The target is the HicB-like antitoxin domain-containing protein of a Companilactobacillus toxin-antitoxin system, and the sequence shown may be one domain of it: MKLIYPIVITQTADKAVPYLVEIPDFNGKTQGTSIFNAIQMARDYINLKVTDLEDNHKPIPDSNYYLPSINKPDIATLIDVDTTKYSKFE

The starting binder is a nanobody of 118 residues: EVQLQESGGGLVQAGGSLRLSCAASGSISSILSMGWYRQAPGKQREVVAVITRSGYTDYVDSVKGRFTISRDNAKNTVYLQMNSLKPEDTAVYYCNVQDFRKNGQHEWGKGTLVTVSS

Modelled complex:
């Protein structure tokens, strides 16, 4: 399944959590070590969340092409997700 | 809940190598990433290396080219190969996971001490 969602990335002063990632359409949050890593973490979050929703027979949010309003210096971007190309630790 | 079993810490001379291991068990299907963090006395815990569920890696600048994170999916185990060790690498090293069911909250191992003598 090919999907698109906005995310918001916020830089922090905490060396253990340099970036916070919000994923509004899933009420989701994750963290990243860099902006690049934050985007990868968001894709992984959405892939796992979509699998969890499907396993529990719950609806998957439609793709959302609209960026939320943000405050400087936060970052808002669209990300692409392909649930058919997801790897697992198992 | 994810359980983490760390191993591989110890005392090593500067320039030497160590390999840390962290085996994950329990609710492992919910893991977004695994990684290594470290905390030296009097300092904040900091990221060392992470590997995402999709296999992308990231490192703190001070260890790039010296440390390598890798994953064995069959064993649900992540490794940190630490080469060219320096005294400033001395710290307690913590295995960590981000659990998507807890909105990426960190789950920590007990830590393993790495001491690098000059």
């Amino acid at each position: 399944m090919k999907l698109i969602y906005p995310i918001v990335i916020t830089q922090t002063a905490d060396k253990a959590v340099p970036y916070l990632v919000e994923i509004p359409d899933f009420n989701g949050k994750t963290q990243g070590t860099s902006i690049f890593n934050a985007i990868q973490m968001a894709r992984d979050y959405i892939n796992l969340k979509v699998t969890d929703l499907e396993d529990n027979h719950k609806p998957i949010p439609d793709s959302n092409y609209y960026l939320p309003s943000i405050n400087k210096p936060d970052i808002a971007t669209l990300i692409d997700v392909d649930t058919t190309k997801y790897s697992k630790f198992e | 809940e994810v359980q983490l079993q760390e191993s591989g810490g110890g005392l090593v001379q500067a320039g030497g190598s160590l390999r840390l291991s962290c085996a994950a068990s329990g609710s492992i299907s919910s893991i977004l990433s695994m990684g290594w963090y470290r905390q030296a006395p009097g300092k904040q815990r900091e990221v060392v290396a992470v590997i995402t569920r999709s296999g992308y890696t990231d490192y703190v600048d001070s260890v790039k080219g010296r440390f390598t994170i890798s994953r064995d999916n069959a064993k649900n185990t992540v490794y940190l190969q630490m080469n060219s060790l320096k005294p400033e690498d001395t710290a307690v090293y913590y295995c960590n996971v981000q659990d998507f069911r807890k909105n990426g909250q960190h789950e920590w191992g007990k830590g393993t001490l790495v001491t690098v003598s000059s």

The site centers on a helical stretch of the target that presents Q40, M41, D44, Y45, L48, K49 and D52, a mixture of greasy, polar and charged side chains. Nearby lie a strand carrying K29, T30 and Q31, and loops carrying A16, T33, Y86 and F89. The nanobody meets this surface with all three CDR loops and part of its framework. Numbering is sequential along each chain and follows no antibody scheme.

All structures and binding outcomes here are computed, not measured. Each round is compared with the reference, the best design so far, which at first is the starting nanobody.

## Round 1: T52S, Y56N and F100V

Together, T52S and Y56N in CDR2 and F100V in CDR3 leave predicted affinity about level. Serine only grazes the target's M41, where threonine rested firmly. Valine keeps phenylalanine's contacts with the target's Y45, L48 and K49 but falls short of D52. Asparagine adds a hydrogen bond to the target's Q40, and the framework gains contacts with its K15 and P18. Gains and losses may cancel, and the reference stays.

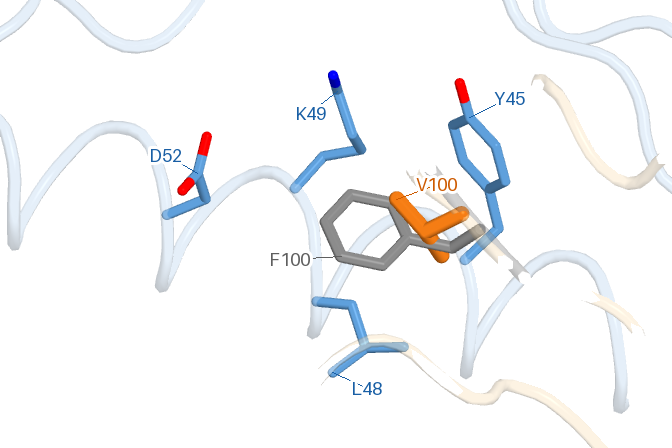
F100V beside the target's Y45, L48, K49 and D52, with the old side chain gray, the new one orange and target residues blue. Only one of the repeated predictions is pictured each time, with dashes for its possible hydrogen bonds; only those that persist from model to model count as bonds in the text.

## Round 2: G104N

With G104N in CDR3, predicted affinity falls. Glycine lay lightly along the target's strand, whereas asparagine hydrogen-bonds to the backbone of K29 and leans on T30. However, the binder's Q98 loses its hydrogen bonds to that strand, and N103 leaves the target's K29. The added side chain seems to disturb its neighbors.

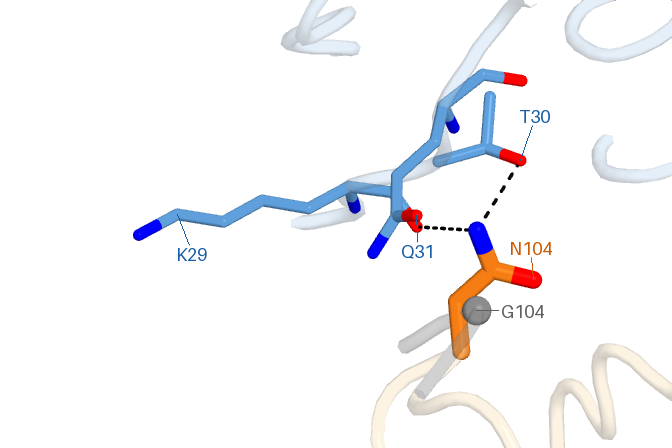
G104N with the target's K29, T30 and Q31.

## Round 3: R53M, Q98G and H106M

The predicted effect of combining R53M in CDR2 with Q98G and H106M in CDR3 is negative. Methionine at 53 preserves much of arginine's packing but gives up the hydrogen bond to the target's Y86 and the contact with F89. The CDR3 changes remove hydrogen bonds to the target's T30 and Q31. The cost cannot be assigned to any single change.

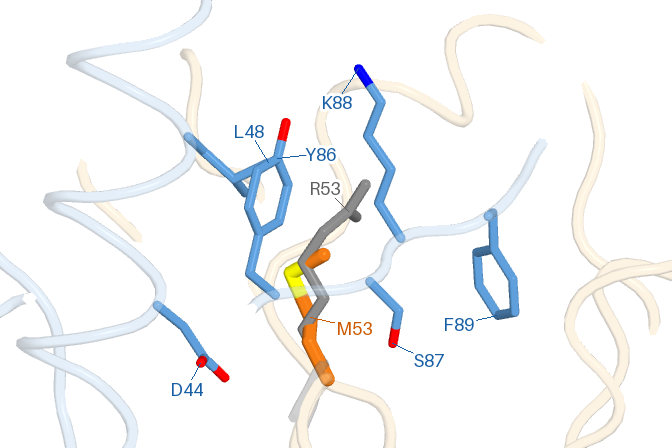
R53M among the target's D44, L48, Y86, K88 and F89.

## Round 4: Q105E

Q105E in CDR3 makes no appreciable difference to predicted affinity. Neither glutamine nor glutamate touches the target consistently, so the new charge presumably has no partner. The change is not kept.

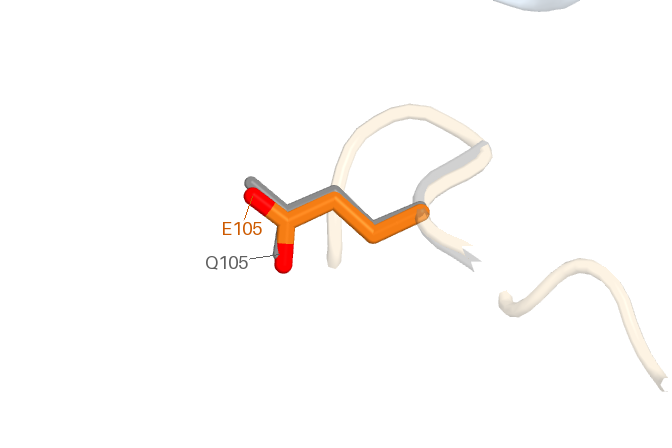
Q105E, with no target residue close enough to be drawn.

## Round 5: Y56R, D58E and G104A

A nanobody carrying Y56R and D58E in CDR2 and G104A in CDR3 is less likely to bind, by the model. Arginine stays against the target's Q40 and also reaches F36, while alanine settles against T30. The longer glutamate trades aspartate's hydrogen bonds to the target's T33 and S34 for simple contact with N37. Those lost bonds are a plausible cause, though not an isolated one.

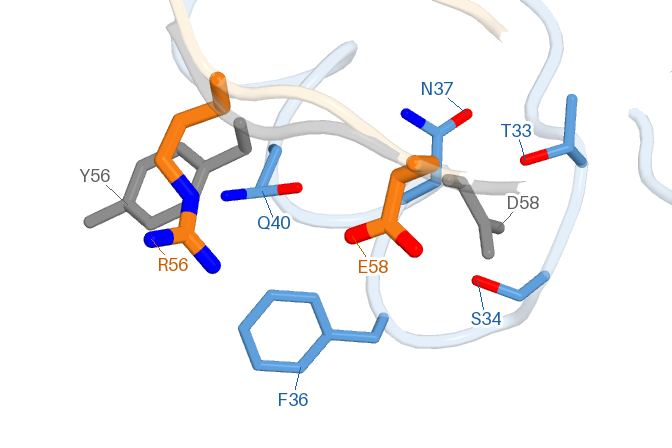
D58E and Y56R near the target's T33, S34, F36, N37 and Q40.

## Round 6: R53F

R53F in CDR2 has a strongly negative predicted effect. Arginine lay among the target's D44, L48, Y86, K88 and F89 and hydrogen-bonded to Y86. With phenylalanine, no reliable complex emerges. A rigid ring with no polar group may fit poorly here, but there are no new contacts to confirm this.

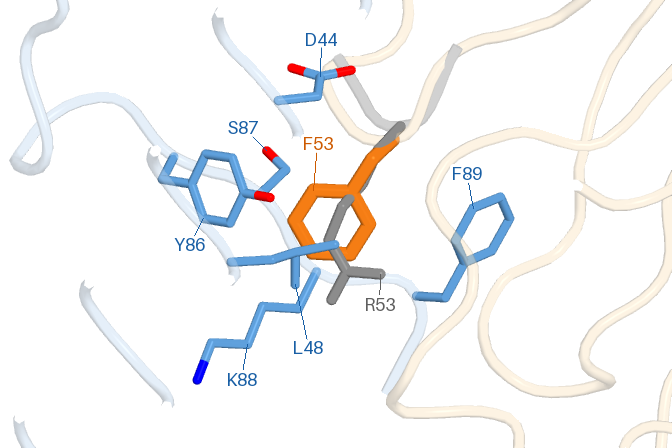
R53F with the target's D44, L48, Y86, K88 and F89.

## Round 7: S33R, I51T and S54Y

When S33R in CDR1 joins I51T and S54Y in CDR2, predicted affinity falls steeply. The nanobody can no longer be placed with confidence. In the reference, S33 sits against the target's M41, S54 hydrogen-bonds to its D44, and I51 only brushes its F89. Replacing closely held serines with bulky residues probably crowds the helix.

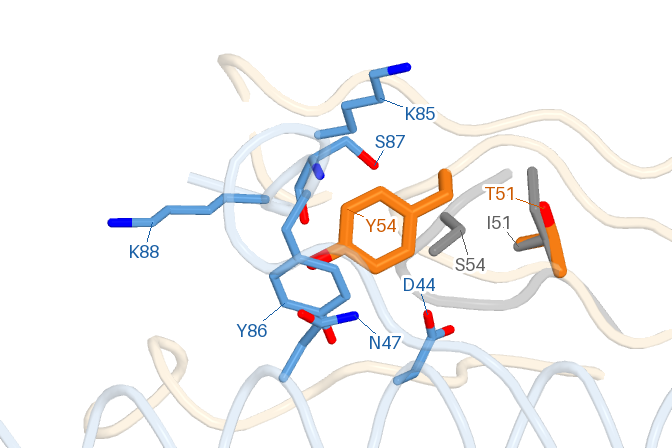
S54Y and I51T, laid onto the earlier design's pose, near the target's D44, N47, Y86 and K88.

## Round 8: R101Q

After R101Q in CDR3, the design is about as likely to bind as before, by the model. Arginine's salt bridge with the target's D52 disappears, and glutamine finds no lasting partner. The ion pair apparently contributes little, as is common when water competes for the charges. The reference keeps R101.

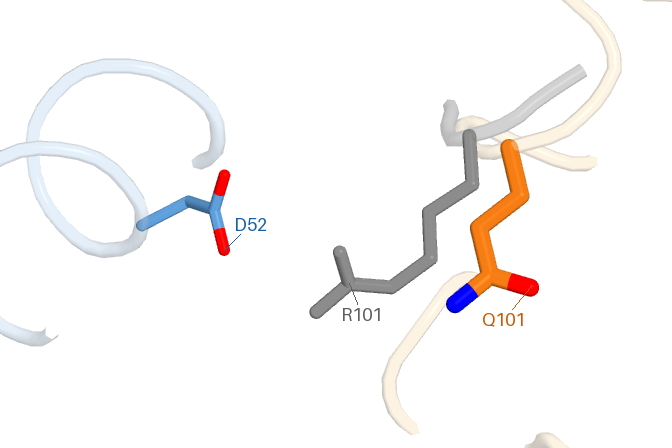
R101Q and the target's D52.

## Round 9: S33L

S33L in CDR1 makes the nanobody far less likely to bind, by the model. Serine rested against the target's M41, which might seem a natural partner for leucine, yet no dependable binding arrangement is found. As with the arginine in round 7, lack of room is the likely explanation.

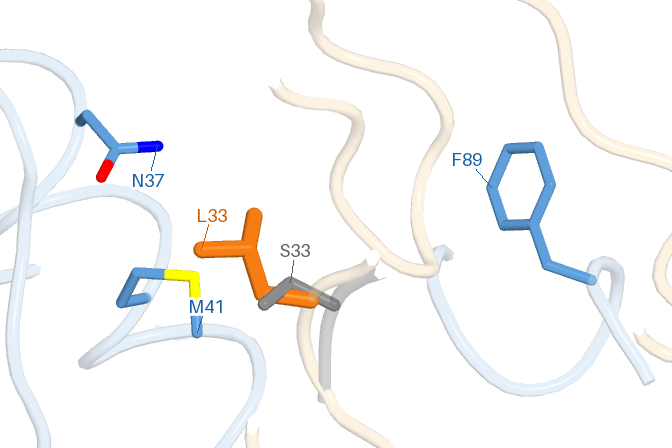
S33L beside the target's N37, M41 and F89.

## Round 10: Y56H

With Y56H in CDR2, predicted affinity rises. Tyrosine simply lay against the target's Q40, whereas histidine keeps that contact and adds a hydrogen bond, as asparagine did in round 1. A compact polar side chain appears well matched to the glutamine's amide. This design becomes the reference.

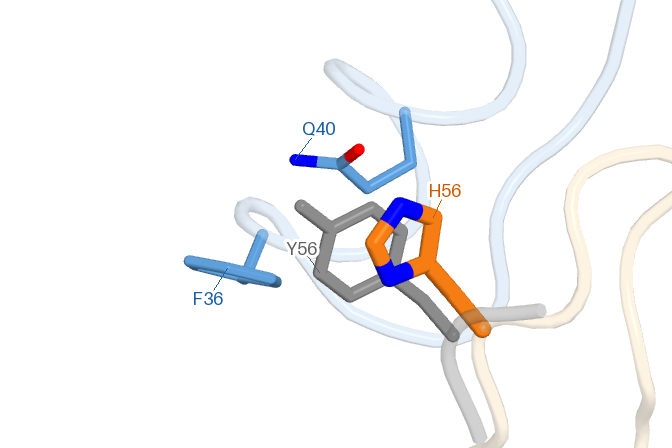
Y56H with the target's F36 and Q40.

## Round 11: S30G

The predicted effect of S30G in CDR1 is positive. Both serine and glycine merely skim the target's L48, so local contacts do not explain the result. Elsewhere, the binder's H106 gains a hydrogen bond to the backbone of the target's A16, while N103 leaves K29. Glycine's flexibility may let the nanobody settle differently. The change is carried forward.

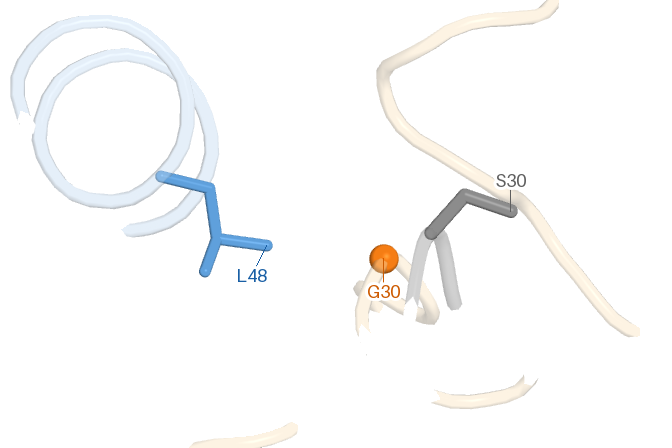
S30G near the target's L48.

## Round 12: F100V

Made alone, F100V in CDR3 lowers predicted affinity. Valine again meets the target's Y45, L48 and K49 but not D52, and framework hydrogen bonds to the target's K15 and A16 are lost. The broad aromatic ring probably covers this stretch of helix better than a short branched side chain can.

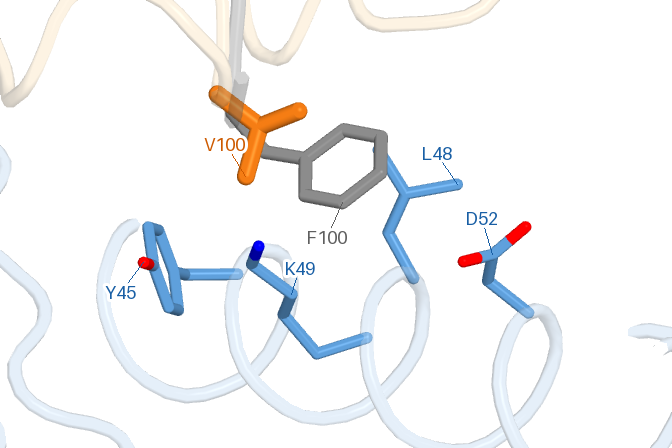
F100V against the target's Y45, L48, K49 and D52.

## Round 13: R53H

R53H in CDR2 leaves the design less likely to bind, by the model. Histidine retains arginine's contacts with the target's Y86 and F89, loses L48, and gains a hydrogen bond from its backbone to D44. Farther away, the binder's Q98 and G104 lose hydrogen bonds to the target's strand. The cost may lie in that shift of CDR3.

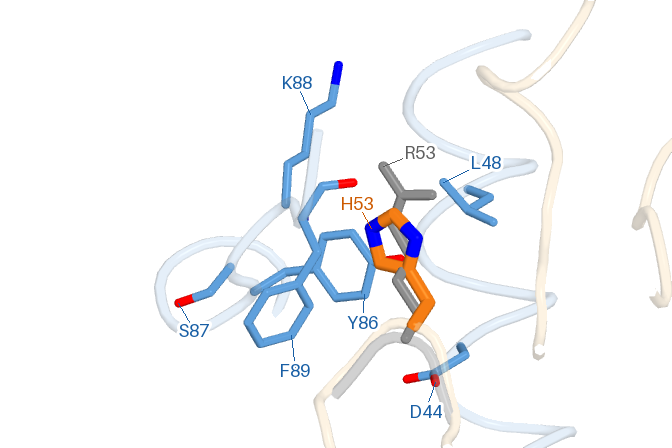
R53H among the target's D44, L48, Y86 and F89.

## Round 14: G104P

For G104P in CDR3, the predicted effect is negative. In the current reference, glycine's backbone hydrogen-bonds to the target's K29 and Q31. Proline, which has no amide hydrogen and restricts the loop, loses hold of the target. The binder's Q105 takes up bonds to the strand, but framework contacts with the target's K15 and A16 go. Together with rounds 2 and 5, this suggests the position suits a residue with no side chain.

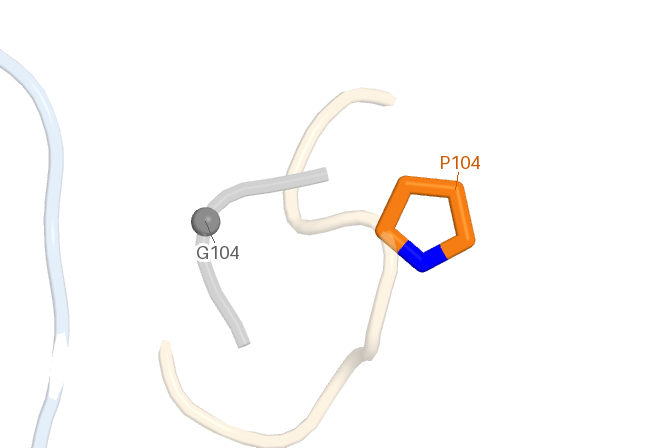
G104P, with the old binder laid onto the new pose and no target residue close enough to be drawn.

## Round 15: T52S

Predicted affinity falls with T52S alone in CDR2. Without threonine's methyl group, the residue only grazes the target's M41 and D44, and the binder's neighboring R53 lets go of Y86 and F89. The methyl probably helps seat the loop. Since T52S and F100V each lower predicted affinity here, Y56N may have offset them in round 1, though the reference then was different.

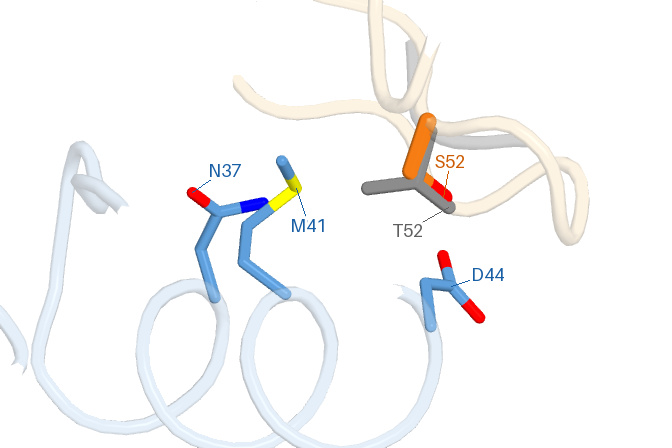
T52S with the target's N37, M41 and D44.

## Round 16: Q98L

Q98L in CDR3 makes the nanobody more likely to bind, by the model. Leucine gives up glutamine's hydrogen bond to the target's T30 but stays against Q31 and M41, and the binder's N103 returns to K29. A nonpolar side chain plausibly suits the methionine and is cheaper to bury than an amide. The reference now includes L98.

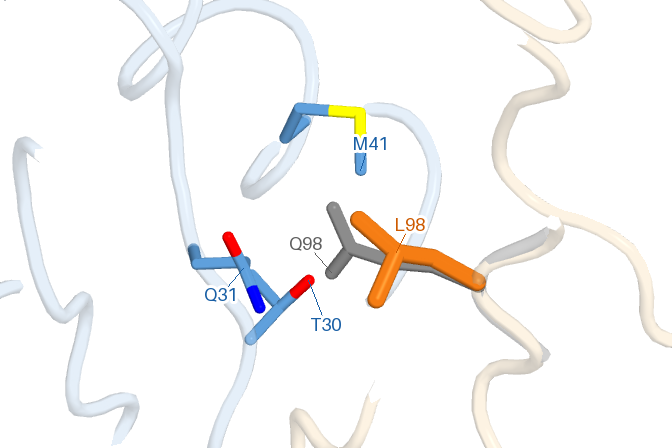
Q98L beside the target's T30, Q31 and M41.

## Round 17: L32A, R53H and H106L

Combining L32A in CDR1, R53H in CDR2 and H106L in CDR3 raises predicted affinity. Alanine gives up most of leucine's contact with the target's M41, D44, Y45 and L48. Histidine at 53 leaves the target's Y86 and F89, keeps L48, and bonds through its backbone to D44. Leucine at 106 loses the hydrogen bonds to the target's A16 and Q31.

Meanwhile, framework Y37 hydrogen-bonds to the target's Q31, and framework V47 meets its A16 and P18. The nanobody seems to reseat itself, and no single change can take the credit. All three are carried forward.

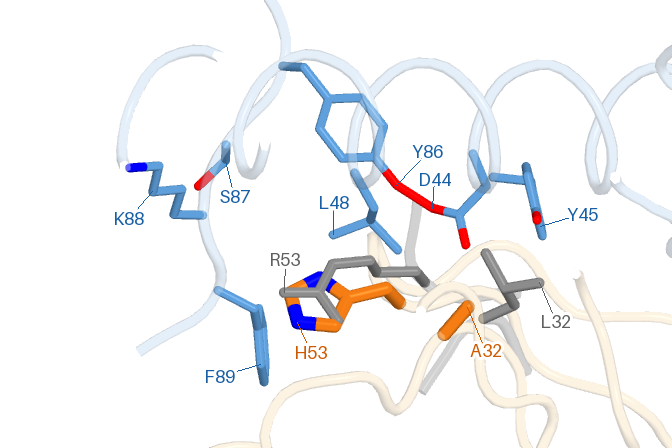
R53H and L32A near the target's D44, Y45, L48, Y86 and F89.

## Round 18: S33A

S33A in CDR1 has an essentially neutral predicted effect. Alanine rests on the target's M41 just as serine does. Given rounds 7 and 9, small size appears to matter more than the hydroxyl. The reference keeps serine.

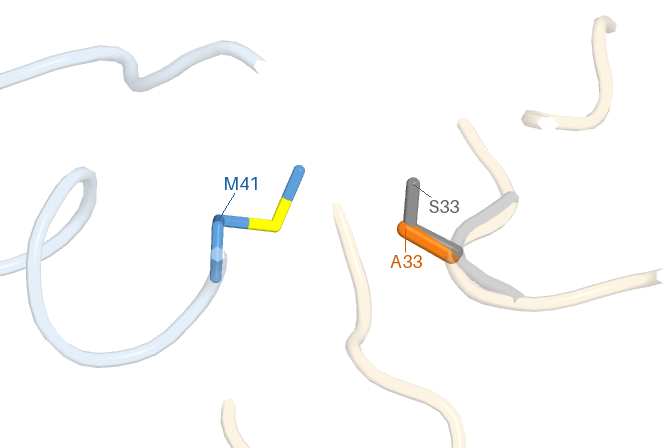
S33A against the target's M41.

## Round 19: H53R

With H53R, which restores the starting residue in CDR2, predicted affinity falls sharply. Arginine touches the target's L48, but the backbone hydrogen bond to D44 is lost and the old contacts with Y86 and F89 do not return. Framework Q44 also releases the target's K15. The preference of round 13 is reversed, suggesting that the choice at 53 depends on the surrounding residues. Histidine stays.

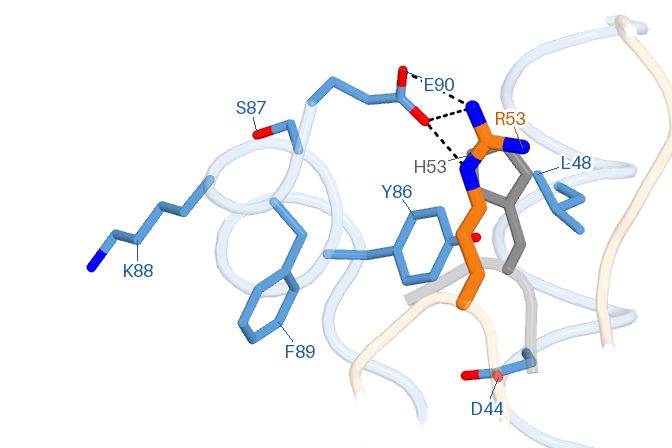
H53R among the target's D44, L48, Y86 and F89.

## The resulting design

The best design comes from round 17 and carries S30G, L32A, R53H, Y56H, Q98L and H106L. Its modelled interface is confident, and its predicted affinity is far above that of the start.

Its sequence is: EVQLQESGGGLVQAGGSLRLSCAASGSISGIASMGWYRQAPGKQREVVAVITHSGHTDYVDSVKGRFTISRDNAKNTVYLQMNSLKPEDTAVYYCNVLDFRKNGQLEWGKGTLVTVSS

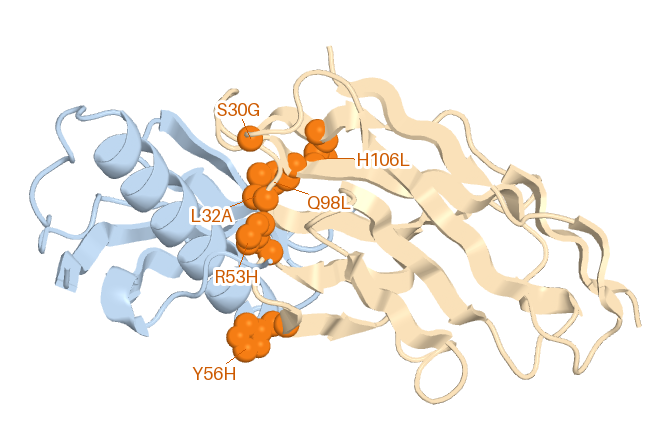
The whole final complex, with the target pale blue, the binder pale orange and side chains that differ from the start as orange spheres.

## What this target wants from a binder

The predictions favor a close fit along the target's helix. Its M41 takes a small binder residue at 33, serine or alanine, and threonine at 52. Its D44 takes hydrogen bonds from the binder's S54 and the backbone at 53. The patch from Y45 to D52 prefers an aromatic ring at binder position 100, with nonpolar L98 alongside, finally lying against the target's T30 and Y45. Histidine is favored at 56, facing the target's Q40, although their hydrogen bond is absent from the final model. Histidine at 53 is favored only in the later setting that includes A32, L98 and L106.

Around the helix, the binder's D58 hydrogen-bonds to the target's T33, and its N103 pairs with the backbone of K29. The framework shares the load, with Y37 bonding to the target's Q31 and residues 44 to 47 gripping its K15 and A16 loop, largely through backbone hydrogen bonds. Glycine is favored at binder positions 30 and 104, while charge at 101 and 105 seems to matter little.

The predictions argue against bulk at binder position 33, phenylalanine at 53, arginine at 53 in the final setting, trimming T52 or F100, and replacing G104.